The starting design is a 123-residue nanobody modelled against a DUF4443 domain-containing protein from Ignisphaera. All structures and binding outcomes here are computed estimates, and none has been measured.

Target: MRQVSYMGQILTTLRALFYEIVASKKGVKPSFEPAHAVKLLLILYEREPVGRNTLSKMLSLSITSVRTLIRRMREQELISVDTVGGCYLTNKGKEIVSKILSIVPRICDISRIIGEDLRLAKYAWASLIKQGVALIEKIGIVNVRDSVVTHGSKASLIIFASDEHTYIPPDYSFNETKYSSLRRLKEFLAPGNGDAIIVSFSEDPIRAEKALLNTIIDLFLDLK

Starting binder: EVQVVESGGGLVQPGGSLRLSCAASGFTFKNADDVIAWYRQAPGNQHERVAIIEKDGSTDYPDSVKGRFTISRDNAKNTGYLQMNSLKSEDTAVYYCARVLVSLATGEEGQYWGQGTQVTVSS

Numbering is sequential along each chain. The binder's CDR3 spans a target helix bearing Y45 and E46 and a strand bearing C108 and D109. CDR1 also meets that helix, while E54 in CDR2 forms salt bridges with target R106 and K130. This design is the initial running best.

## D60R and G107N

Binder D60 in CDR2 sits near the like-charged target D163, and G107 in CDR3 pairs backbone to backbone with target D109. Versus the running best, this mutant is predicted to bind worse. It has no reliable pose, so neither mutation can be singled out.

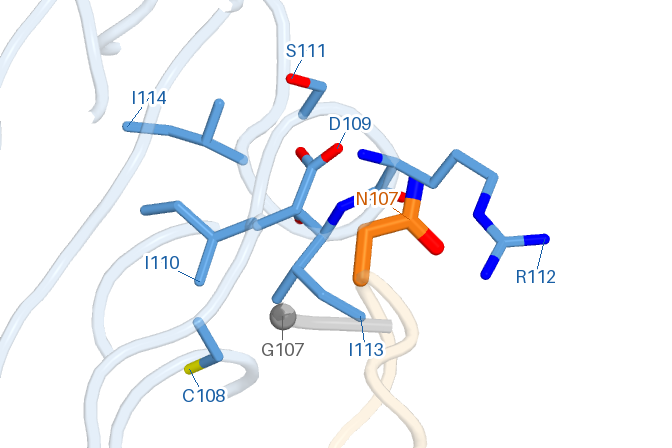
G107N overlaid on the earlier pose near D109, with the old residue gray, the new orange and the target blue. Dashes in these pictures mark polar contacts in a single prediction; only those that persist from model to model count as bonds in the text.

## A32S

Binder A32 in CDR1 only grazes target E46. A32S yields a binder expected to grip less firmly. Its placement is uncertain, and so faint a contact does not explain the loss.

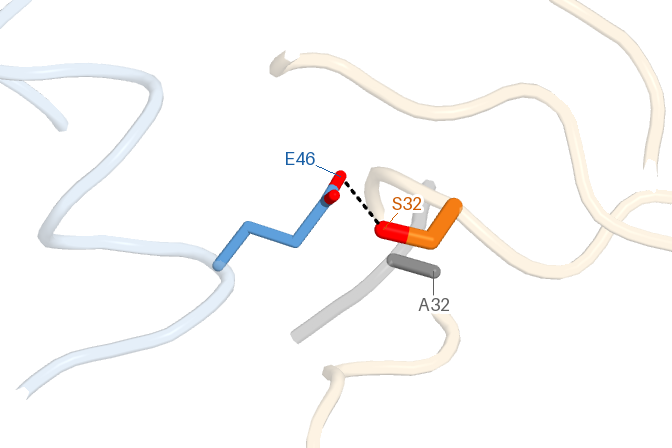
A32S beside target E46.

## L104F and G107K

In CDR3, L104 rests against target Y45, E46 and L101, while G107 bonds to the strand. If these mutations were made, binding would probably be compromised. No dependable pose emerges, though either larger residue could crowd the loop.

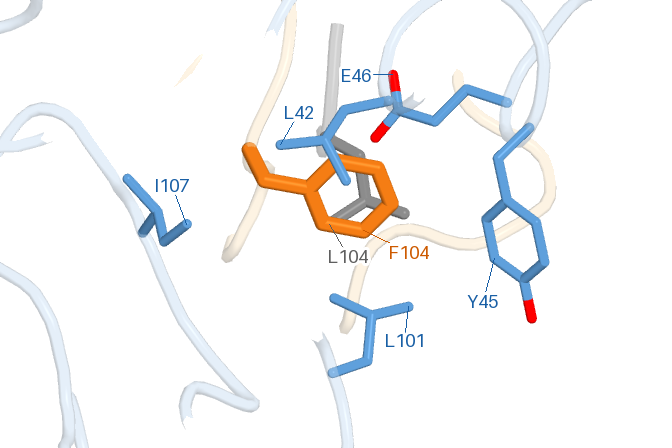
L104F among target L42, Y45, E46 and L101.

## A32V and S103R

Binder A32 brushes target E46, and S103 in CDR3 hydrogen-bonds to it. With both changed, the predicted outcome is a decline. Arginine could in principle pair with glutamate, but no trustworthy structure supports that here.

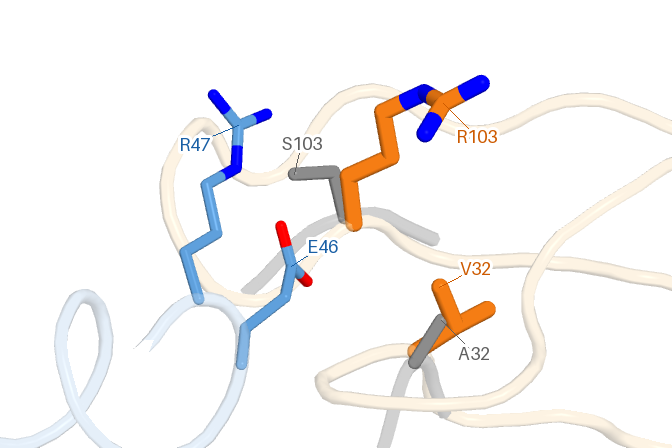
S103R and A32V overlaid on the earlier pose near target E46 and R47.

## S103Y and L104F

Binder S103 and the backbone of L104 both hydrogen-bond to target E46. Owing to these mutations, the modelled complex weakens. Its geometry is unresolved, but two aromatic rings may be too bulky against the helix.

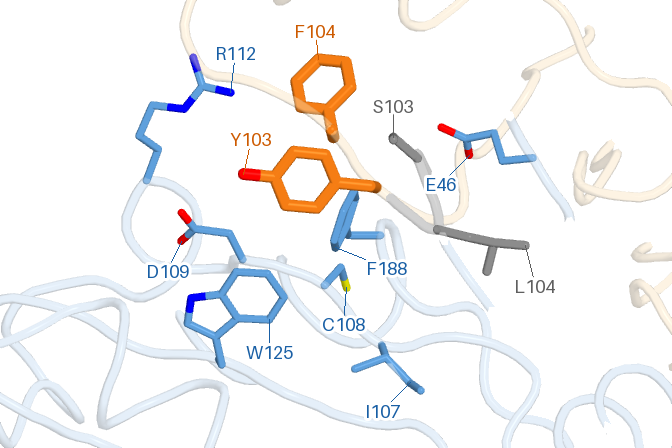
L104F and S103Y overlaid on the earlier pose near target E46 and C108.

## V102T

V102 in CDR3 leans on target C108. V102T renders the binder less sticky in the prediction, with no clear pose. Threonine keeps valine's shape but swaps a methyl for a hydroxyl, which this version of the interface seems to tolerate poorly.

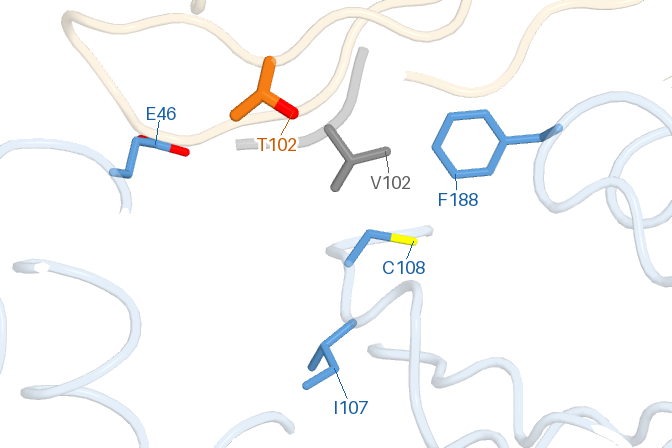
V102T overlaid on the earlier pose near target C108.

## S103T and L104V

Binder S103 bonds to target E46, and L104 reaches target Y45 and L101. This mutant is computed to bind worse than the running best and cannot be placed reliably. Both new side chains branch next to the backbone, which may strain the loop.

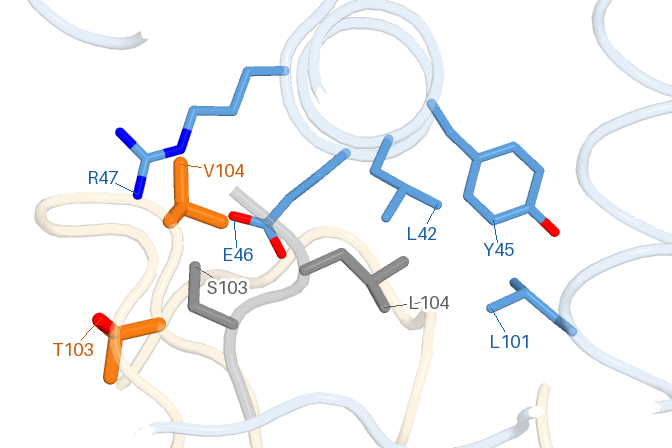
L104V and S103T overlaid on the earlier pose near target Y45, E46 and L101.

## D60N and T106R

Binder D60 lies near target D163, while T106 in CDR3 skims target K39, R47, M58 and W125. The pair yields a looser predicted grip and no settled pose. Arginine might be repelled by K39 and R47, but its effect is not isolated.

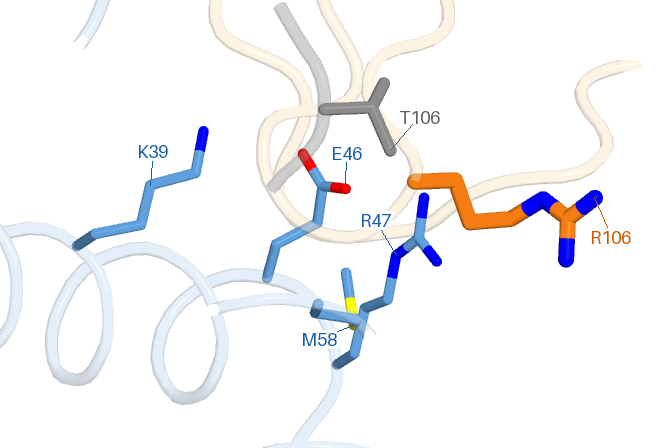
T106R overlaid on the earlier pose near target K39, R47 and M58.

## V100E

V100 in CDR3 lies against target F188. With V100E, binding would probably suffer. The new contacts are unknown, but burying a charge against a nonpolar ring is usually costly.

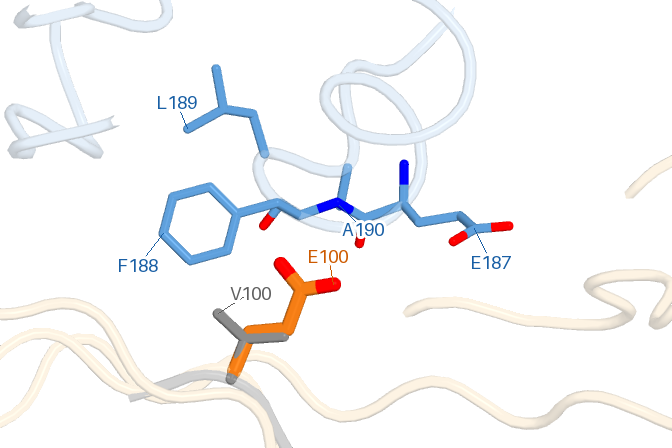
V100E overlaid on the earlier pose near target F188.

## D33S

D33 in CDR1 forms a salt bridge with target R106. The predicted outcome of D33S is a large improvement, and this mutant becomes the running best.

S33 hydrogen-bonds to the backbone of target P105. Binder V35 now packs against R106, and binder D60 against target G192 and N193. The smaller, neutral residue may let the binder settle more closely, outweighing the lost salt bridge.

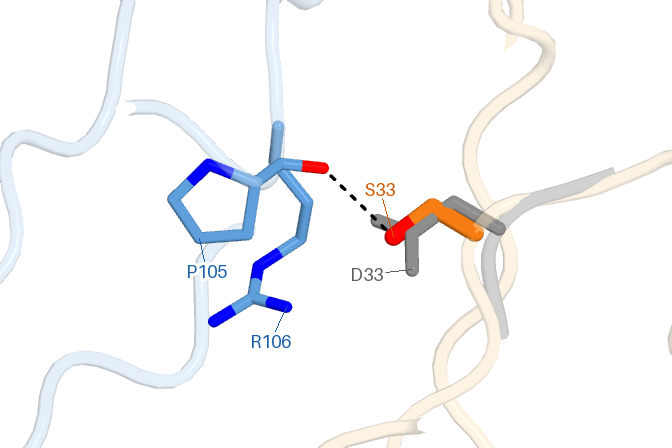
D33S beside target P105 and R106.

## E109V and Q111L

With S33 in place, E109 in CDR3 touches target C108, I113 and F188. Binder Q111 lies on target E187 and F188 and bonds to the E187 backbone. With both mutations, the modelled complex strengthens greatly, and they are carried forward with D33S.

V109 keeps contact with C108 and F188, and L111 with E187 and F188. The hydrogen bond goes, as do the I113 contact and the packing of binder I52 on target A190. Nonpolar side chains probably cover this patch at a lower cost in shed water, though neither mutation can be credited alone.

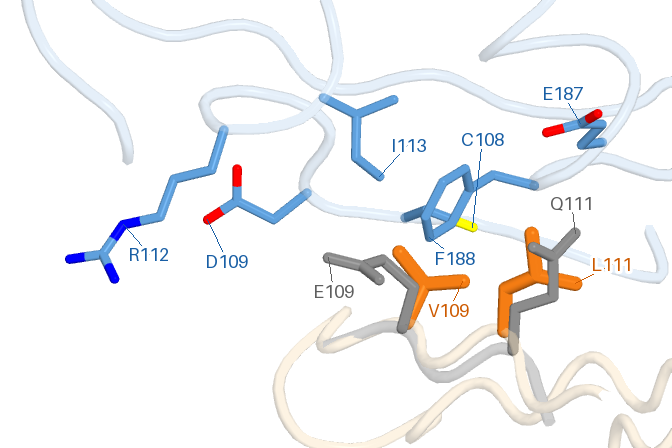
E109V and Q111L near target C108, E187 and F188.

## L104F and G107V

Binder L104 now nestles among target L42, Y45, E46 and L101, and G107 still pairs with target D109. These mutations are expected to make the binder far less sticky. No pose is convincing, and as in earlier mutants at these positions, added bulk may be responsible.

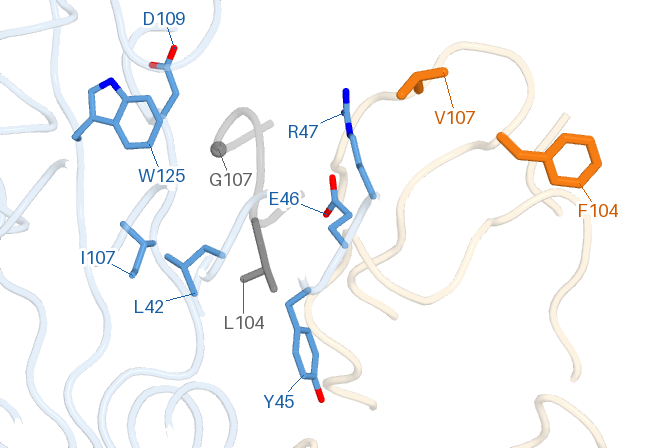
L104F and G107V overlaid on the earlier pose near target Y45, E46 and D109.

## D60N

Binder D60 rests on target G192 and N193, hydrogen-bonding to the latter's backbone. Versus the running best, D60N is predicted to bind worse. N60 keeps the bond and the G192 contact but loses the packing on N193, suggesting that aspartate fits this loop more snugly.

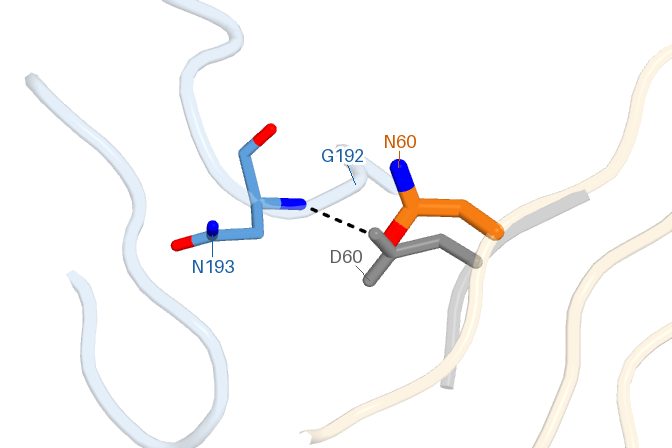
D60N beside target G192 and N193.

## K30T and L104I

K30 in CDR1 grazes target E46, while L104 packs against the helix and bonds through its backbone to target K39 and E46. The mutations yield a binder computed to grip far less firmly.

T30 makes no stable contact. I104 packs against K39, L42 and I43, losing Y45, L101 and the bond to K39. Farther off, binder V35 leaves target R106, and binder R49 nears the like-charged target K130, which gains a salt bridge with binder D60. Isoleucine's different branching may shift the whole binder, although K30T could contribute.

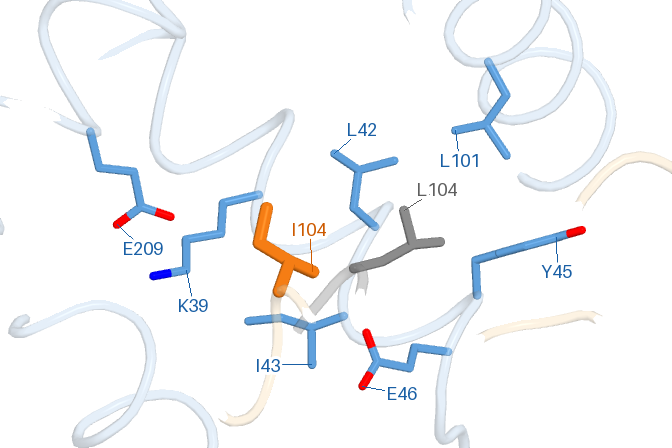
L104I among target K39, L42, I43 and Y45.

## A105D and T106F

In CDR3, A105 tucks against target I43 and R47, its backbone bonding to K39 and E46, while T106 skims the target nearby. If both were mutated, binding would probably be severely compromised. No reliable pose results, and either charge at the alanine site or bulk beside it could be the cause.

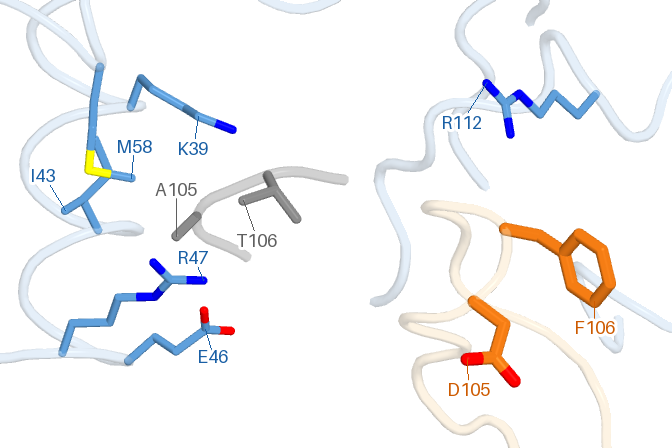
A105D and T106F overlaid on the earlier pose near target K39, I43 and R47.

## V102T in the new background

Binder V102 now touches target R106 as well as C108. This time the predicted outcome of V102T is essentially no change, and valine is retained. T102 keeps only the C108 contact. The surrounding interface may now absorb a mutation that the starting design could not.

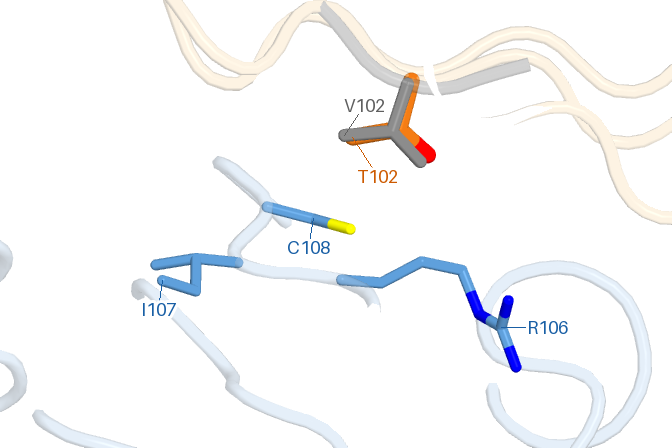
V102T beside target R106, I107 and C108.

## V35Y and S103Y

V35 in CDR1 rests on target R106, and binder S103 bonds to target E46. Owing to the two tyrosines, the modelled complex weakens greatly.

Y35 reaches target A190 as well as R106, but Y103 scarcely meets E46. Binder D60 loses its G192 contact and N193 bond, and L104 leaves target Y45. The rings may pry the binder away at several points.

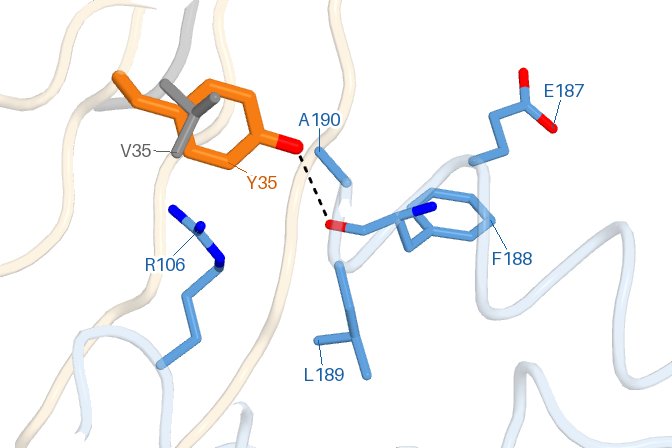
V35Y near target R106 and A190.

## The overall best design

The top-ranked variant carries D33S, E109V and Q111L and is predicted to bind far better than the start, with a confidently modelled interface.

Final binder: EVQVVESGGGLVQPGGSLRLSCAASGFTFKNASDVIAWYRQAPGNQHERVAIIEKDGSTDYPDSVKGRFTISRDNAKNTGYLQMNSLKSEDTAVYYCARVLVSLATGEVGLYWGQGTQVTVSS

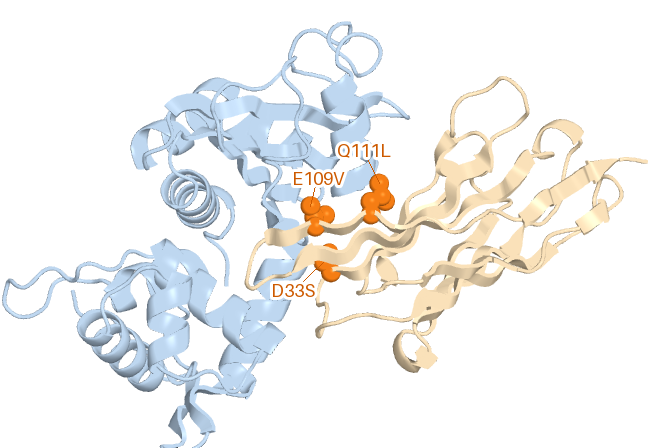
The final complex, with the target pale blue, the binder pale orange and the mutated side chains as orange spheres.

The predictions favor a CDR3 that fits closely against the target's helix and strand: serine at 103 to bond with target E46, leucine at 104 to reach target Y45 and L101, a small alanine at 105, and glycine at 107 for backbone pairing with target D109. Every mutant altering these positions ranks lower, though each carries two mutations.

Elsewhere they favor nonpolar residues at binder 109 and 111 over target F188, a small polar residue at 33 beside target P105, and aspartate at 60 against target G192 and N193. Binder V35, V102 and the unvaried E54 surround target R106. The changes to avoid appear to be added bulk or altered branching across binder 103 to 107, and a negative charge at binder 100 beside target F188.